Substitutions in an antibody Fv against a Thermoproteus CopG/MetJ regulator

The target is a CopG/MetJ family transcriptional regulator from Thermoproteus: MRRFGVSLPDDLARAVDSIAEELGVTRSAVVAQAVASFVQEYRGHLKSGHICLGAVLSLTEGMEAVGEIMEKYRDLIANYSHIHLGEKCISVFVVQGDGQKIGEFLMGLSEKAAKTFFTPIE

The starting Fv, with heavy and light chains each numbered sequentially, is: VH: QVQLVQSGAEVKKPGSSVKVSCKASGGTFSNLLISWVRQAPGQGLEYLGYILVDPGYTRYNQKFKGRVTITADKSTSTAYMELSSLRSEDTAVYYCARNQEGESPFIPLPYWGQGTMVTVSS VL: DVVMTQSPLSLPVTLGQPASISCRSSQSLVDRNGINFLYWFQQRPGQSPRRLIYKASNRDSGVPDRFSGSGSGTDFTLKISRVEAEDVGVYYCMQSEEFPLTFGQGTKLEIK

Predicted starting complex, target first:
Amino acid sequence: MRRFGVSLPDDLARAVDSIAEELGVTRSAVVAQAVASFVQEYRGHLKSGHICLGAVLSLTEGMEAVGEIMEKYRDLIANYSHIHLGEKCISVFVVQGDGQKIGEFLMGLSEKAAKTFFTPIE
Amino acid sequence: QVQLVQSGAEVKKPGSSVKVSCKASGGTFSNLLISWVRQAPGQGLEYLGYILVDPGYTRYNQKFKGRVTITADKSTSTAYMELSSLRSEDTAVYYCARNQEGESPFIPLPYWGQGTMVTVSS
Amino acid sequence: DVVMTQSPLSLPVTLGQPASISCRSSQSLVDRNGINFLYWFQQRPGQSPRRLIYKASNRDSGVPDRFSGSGSGTDFTLKISRVEAEDVGVYYCMQSEEFPLTFGQGTKLEIK
Repeated sequence: MRRFGVSLPDDLARAVDSIAEELGVTRSAVVAQAVASFVQEYRGHLKSGHICLGAVLSLTEGMEAVGEIMEKYRDLIANYSHIHLGEKCISVFVVQGDGQKIGEFLMGLSEKAAKTFFTPIE
Repeated sequence: QVQLVQSGAEVKKPGSSVKVSCKASGGTFSNLLISWVRQAPGQGLEYLGYILVDPGYTRYNQKFKGRVTITADKSTSTAYMELSSLRSEDTAVYYCARNQEGESPFIPLPYWGQGTMVTVSS
Repeated sequence: DVVMTQSPLSLPVTLGQPASISCRSSQSLVDRNGINFLYWFQQRPGQSPRRLIYKASNRDSGVPDRFSGSGSGTDFTLKISRVEAEDVGVYYCMQSEEFPLTFGQGTKLEIK
């Protein structure tokens, strides 16, 4: 069993504690389940040679750097919308292409945005 | 209905600058990629660059780098192209063009403005 | 920059007859997904360009079915199955595989 520490926002940490209590398991077991699910999704969709179709939501605070990432990975982008909800901006992408390249796109957005979510469709 | 309306013809002296406007209607301006293309009299088409209105990302054909500036004003739904240090070979019709919403903004040039004649003469 | 070469540059055609325009690129325009970043435009006299075909073979909405595009990689063709008087104008191919976008020289279609 390999050990390392993580830092979580308070509301997420409380949610993990609550889920652990409800299920009668440890906090580590809840985290391990969440990580296993995430890793399995990456291996199934975000690897080289796999053509993936999916949706990406990115919470952005504006930026030319996001545009640069979009242009670099433009071959993956099947659709794009930018939505302003008050002070928050949400970018929505439909992506299709090589899974490793989609993974690179997601990592690039995550470096420039507050949060990025990916949902495979195939 | 999608429409691009450009500013009127201009006559300029060598060494001056010109700023052509392109007002977009129909759809959501912040979702647009606005391209600029020119056509010298009796000649073919030449791509100048684009602006992705959100996040405000621009890219310029290196032939024109340093002389072309593309901007957008979301409050008036208007894009601008400014060409500085004008020469006689810059005499051309300047077109703006935009993407189709609901698909990738990088699928180019489905809708065109009416063109703006810019004449550079002593 | 990607060089786009059209042939012929001048195309006189009899009404009702077919027309064919060739476009060749200096590098491949097909991506790893089989998508060809090649487009065809029509410019009627005194008008703005109008896109006819996107991604080599897809006809834009409102474009008559007598227009078709084909080809892959470096060699592409626009065909008009039956030329009509309204088809007079200059036709351009364009690539979007590599920035900046570049156009062919144009093919002027005229009625004999």

All structures and effects described here are predicted, and none rests on measurement.

Variant heavy D54G behaves in the predictions as a greatly improved binder. The aspartate, in CDR-H2, lies against target H82 and hydrogen-bonds to target Y80 and H84, whereas glycine makes just a backbone hydrogen bond to H82. Heavy S30 also gains a bond to the H82 backbone, suggesting that removing the side chain lets the heavy chain settle against this target strand. The variant becomes the parent.

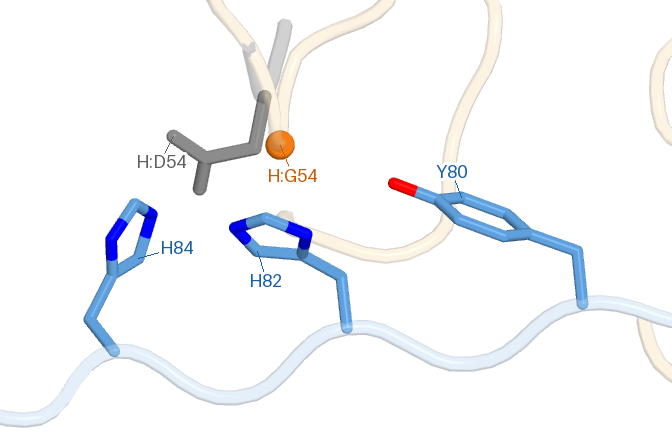
Heavy D54G beside target Y80, H82 and H84, with the old side chain gray, the new one orange and target residues blue. In every panel, a dashed line is a polar contact in that particular model; the discussion ignores those that don't recur across predictions.

Against this parent, light R32S with light F37P is predicted to bind better. In CDR-L1, serine replaces an arginine near the like-charged target K101 and hydrogen-bonds to target D75 through both backbone and side chain. Light D31 and N33 also gain contacts with D75, while proline gives up the phenylalanine's glancing one. Trading repulsion for hydrogen bonds may explain the gain, but neither substitution is tested alone. Both are carried forward.

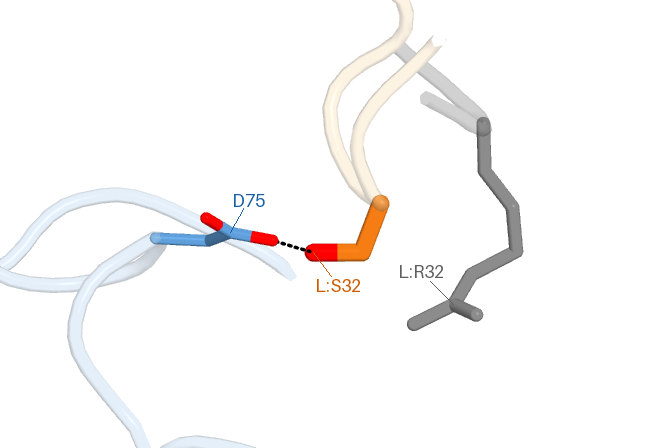
Light R32S beside target D75, with the old binder laid onto the new pose.

Following heavy S104G and F106Q, the modelled complex shows severely impaired binding. In CDR-H3, F106 rests against M70, E71 and R74 of the target helix, and glutamine exchanges this packing for a hydrogen bond to the target I77 backbone. Glycine keeps the backbone pairing with target A78 but loses serine's packing there and its bond to I77. Lost aromatic packing is a plausible cause, although the two effects cannot be separated. The parent stands.

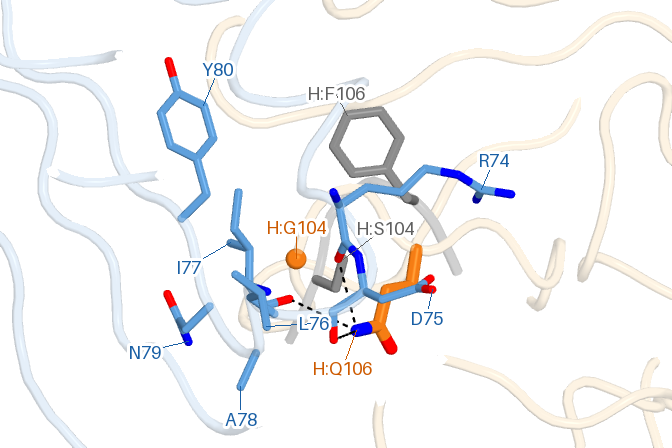
Heavy S104G and F106Q beside target residues R74 through Y80.

With light D31N in place, the binder plausibly has about the same predicted affinity. Asparagine removes a negative charge beside target D75 and hydrogen-bonds to it, but light S32 loses its backbone bond to the same residue. These changes may cancel, and aspartate is retained.

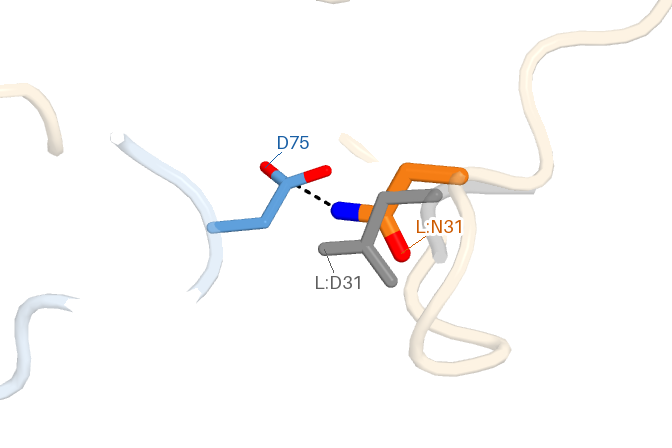
Light D31N beside target D75.

For light N33S, computed binding is steady. Serine preserves the asparagine's hydrogen bond to the target D75 backbone, so either small polar residue appears adequate. Heavy N31 loses its packing against target S81 at no evident cost. The parent is unchanged.

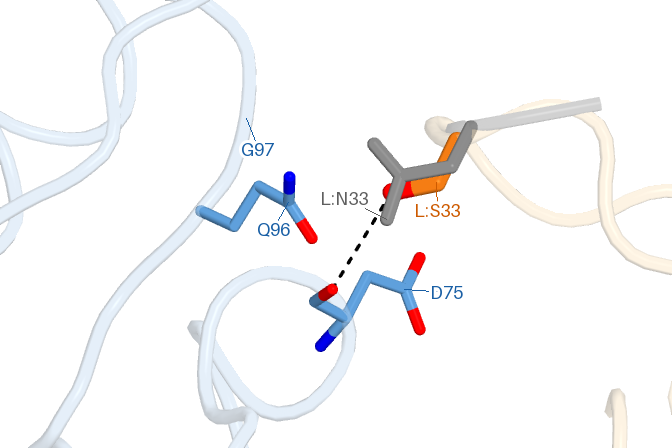
Light N33S beside target D75, Q96 and G97.

Heavy N31W is likely a setback for predicted binding. Tryptophan in CDR-H1 keeps the contact with target S81 and the bond to the target H82 backbone. It also leans on H82, while heavy S30 ceases to do so. The bulky ring may disturb its neighbour's fit, and it is not adopted.

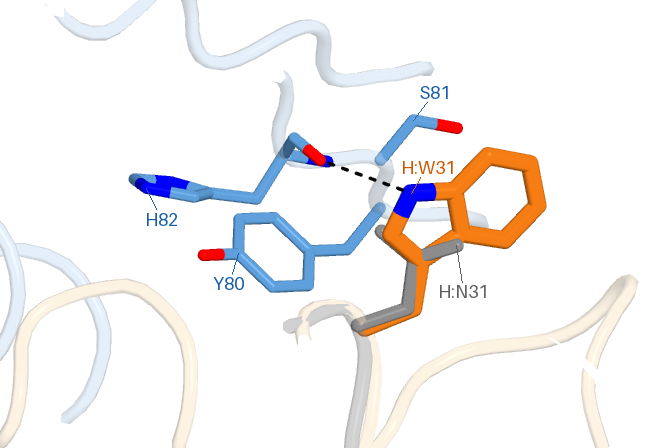
Heavy N31W beside target Y80, S81 and H82.

The variant combining heavy N31L and light S96Q is modelled as a compromised binder. Leucine lies against target S81 and H82, but heavy positions 30 and 31 both lose their hydrogen bonds to the H82 backbone. In CDR-L3, glutamine retains serine's backbone bond to target R74. The contacts point toward the leucine without isolating it, and neither substitution is kept.

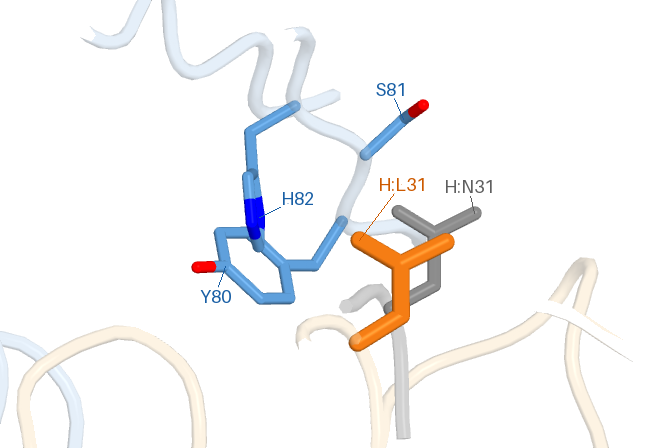
Heavy N31L beside target Y80, S81 and H82.

Relative to the parent, heavy G54V is predicted to bind worse. Glycine only grazes target Y80 and H82 in this parent, whereas valine makes a backbone bond to Y80 and presses against H82, much as the starting aspartate does. Heavy S30 loses its bond to H82, consistent with a side chain at position 54 hindering the fit. Glycine stays.

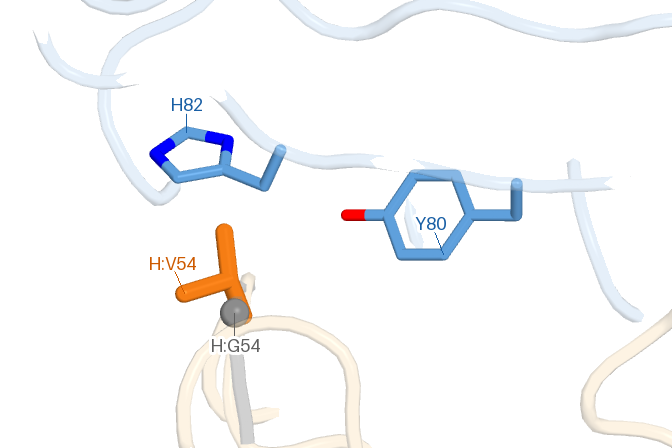
Heavy G54V beside target Y80 and H82.

After heavy G54Q and S104L, the complex shows much weaker computed binding. The pair adds bulk beside the target strand and removes the serine hydroxyl that bonds to target I77. The binder cannot be placed reliably, so no contacts explain the result. Both substitutions are dropped.

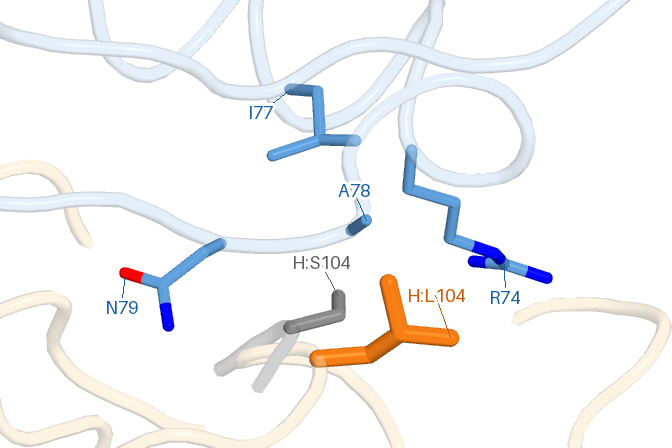
Heavy S104L with target R74, I77, A78 and N79.

With light N58I and F99S in place, the binder is expected to bind about as well as the parent. Position 58, in CDR-L2, has no stable target contact with either side chain. In CDR-L3, F99 merely brushes target E71 and serine makes no lasting contact, so there seems little to lose. The parent is retained.

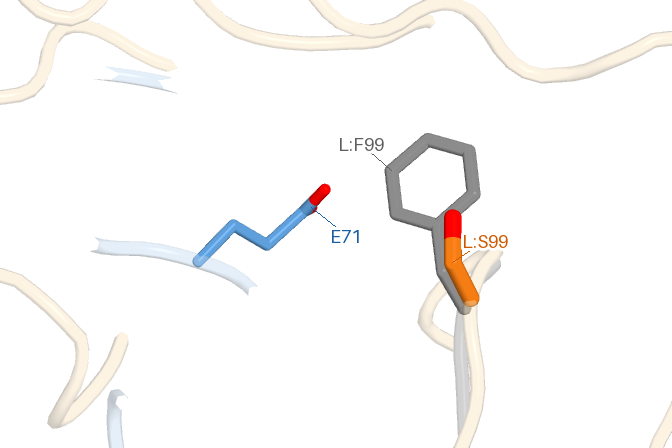
Light F99S near target E71.

For light F99R, predicted binding is higher. Arginine turns that marginal contact into a salt bridge with target E71 and lies against target R74. Pairing with the acidic helix residue apparently outweighs the like charges now close together, namely this arginine with R74 and light E97 with target D75. The variant becomes the parent.

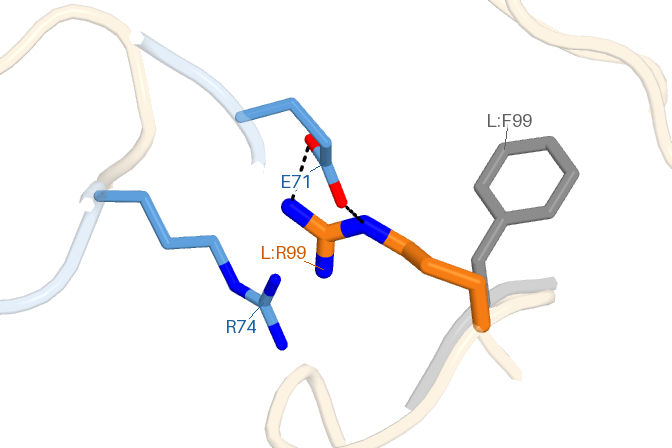
Light F99R beside target E71 and R74.

Heavy G54L with light S96Q is likely a major setback for computed binding. Leucine presses against target H82 and H84, where glycine has little contact, while light position 96 only skims target R74 before and after. The salt bridge from heavy R59 to target E71 disappears, as do backbone bonds from heavy P55 to target E64 and from light E97 to R74. The pair is discarded.

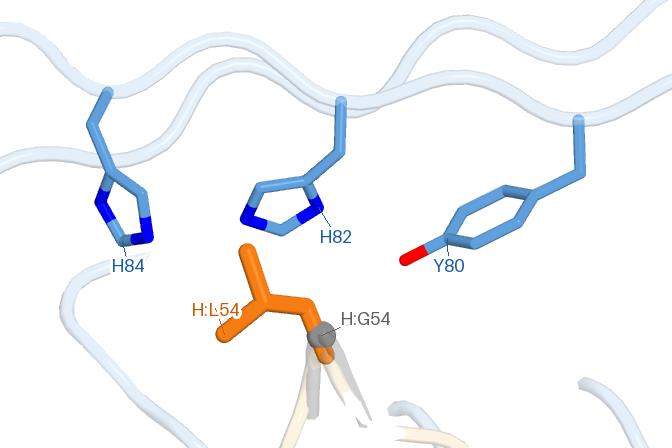
Heavy G54L beside target Y80, H82 and H84.

Variant heavy G54L alone behaves as a compromised binder in the predictions. Leucine gains a backbone bond to target Y80 and contact with H82, but heavy P55 again loses its bond to target E64. As with valine, added bulk seems to shift the loop unfavorably, and glycine stays. The loss is smaller than for the preceding pair, suggesting that light S96Q adds a cost there that its own contacts do not explain.

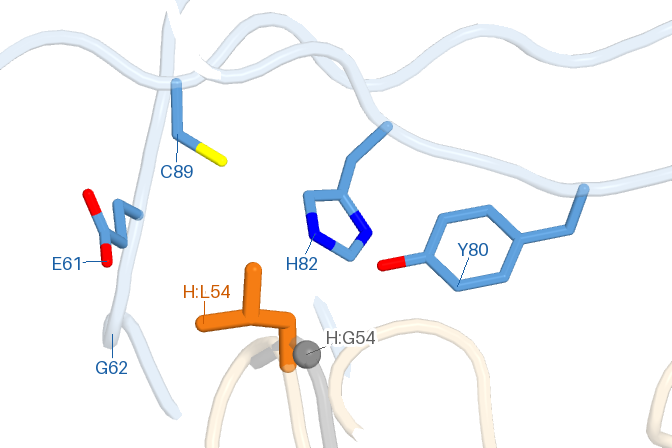
Heavy G54L with target E61, G62, Y80, H82 and C89.

Compared with the parent that now carries light R99, light D31N is predicted to be equivalent. Asparagine still rests against target D75 and removes the like charge, this time without a hydrogen bond. That repulsion appears to cost little, and aspartate remains.

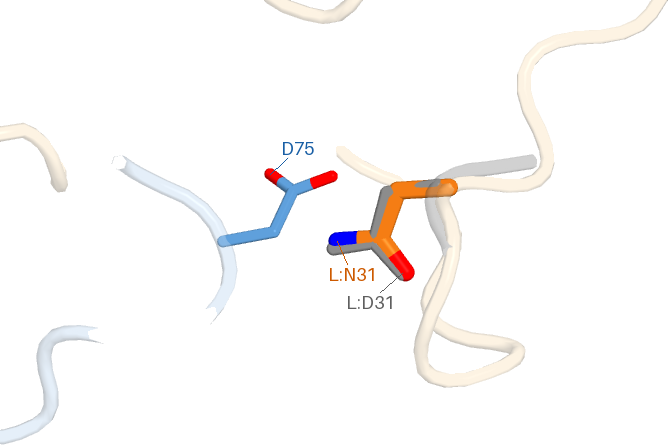
Light D31N next to target D75.

Following light N33Q, the modelled complex shows essentially unchanged binding. The longer amide keeps the bond to the target D75 backbone, adds packing there and reaches the backbone of target Q96. These additions bring no evident benefit, and the parent stands.

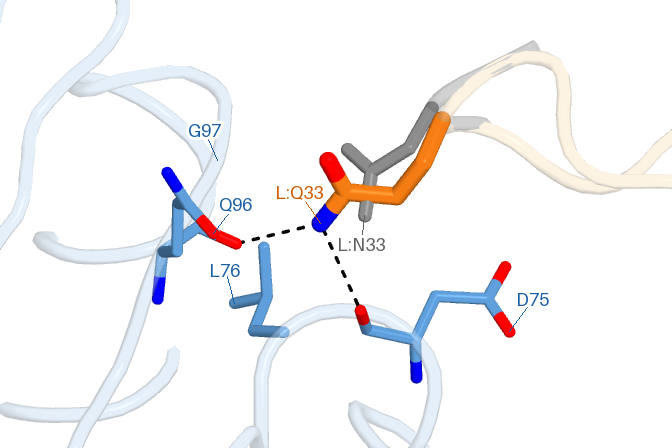
Light N33Q beside target D75, L76, Q96 and G97.

With heavy E103Q and S104N in place, the binder plausibly matches the parent in predicted affinity. Position 103 stays at the fringe of target A78 to Y80. Asparagine preserves serine's bonds to target I77 and A78, adds one to the target R74 backbone and moves its packing from A78 to I77. The preserved bonds may explain the tolerance. Neither substitution is carried forward.

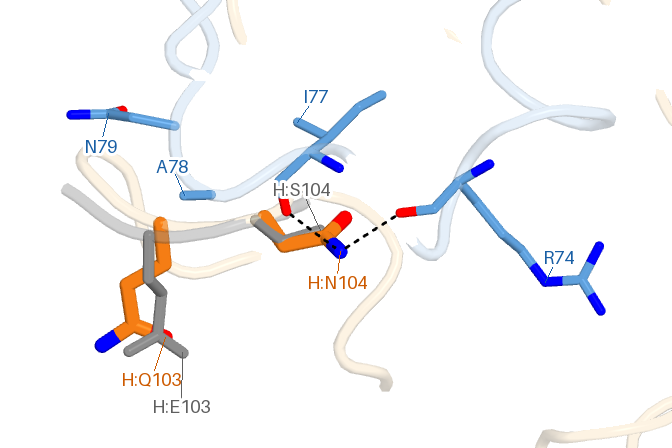
Heavy E103Q and S104N beside target R74, I77, A78 and N79.

The best design carries heavy D54G and light R32S, F37P and F99R, and is predicted to bind far better than the start, with a confidently modelled interface: VH: QVQLVQSGAEVKKPGSSVKVSCKASGGTFSNLLISWVRQAPGQGLEYLGYILVGPGYTRYNQKFKGRVTITADKSTSTAYMELSSLRSEDTAVYYCARNQEGESPFIPLPYWGQGTMVTVSS VL: DVVMTQSPLSLPVTLGQPASISCRSSQSLVDSNGINPLYWFQQRPGQSPRRLIYKASNRDSGVPDRFSGSGSGTDFTLKISRVEAEDVGVYYCMQSEERPLTFGQGTKLEIK

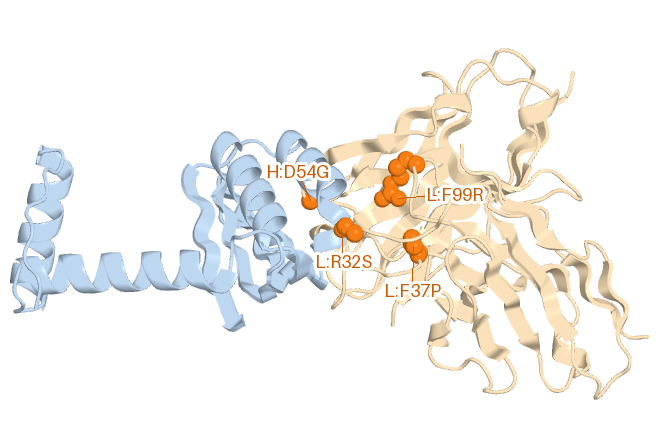
The final complex, with the target pale blue, the binder pale orange and side chains that differ from the start as orange spheres.

The predictions favor a binder that follows the target strand from A78 to H84 with compact residues and hydrogen bonds to its backbone. Glycine is preferred at heavy 54 over aspartate, valine and leucine, even though those make more contact. Heavy S30 and N31 bond to the target H82 backbone, while heavy 104 suits a small polar residue, serine or apparently asparagine.

Along the target helix, they favor hydrophobic packing from heavy L52, P55, Y57 and F106, with arginines at heavy 59 and light 99 pairing with target E71. Near target D75, serine at light 32 is favored in combination with light P37, and light 31 and 33 tolerate the polar alternatives tried. The changes to avoid are added bulk at heavy 54, large hydrophobic residues at heavy 31, the joint loss of heavy S104 and F106, and possibly glutamine at light 96.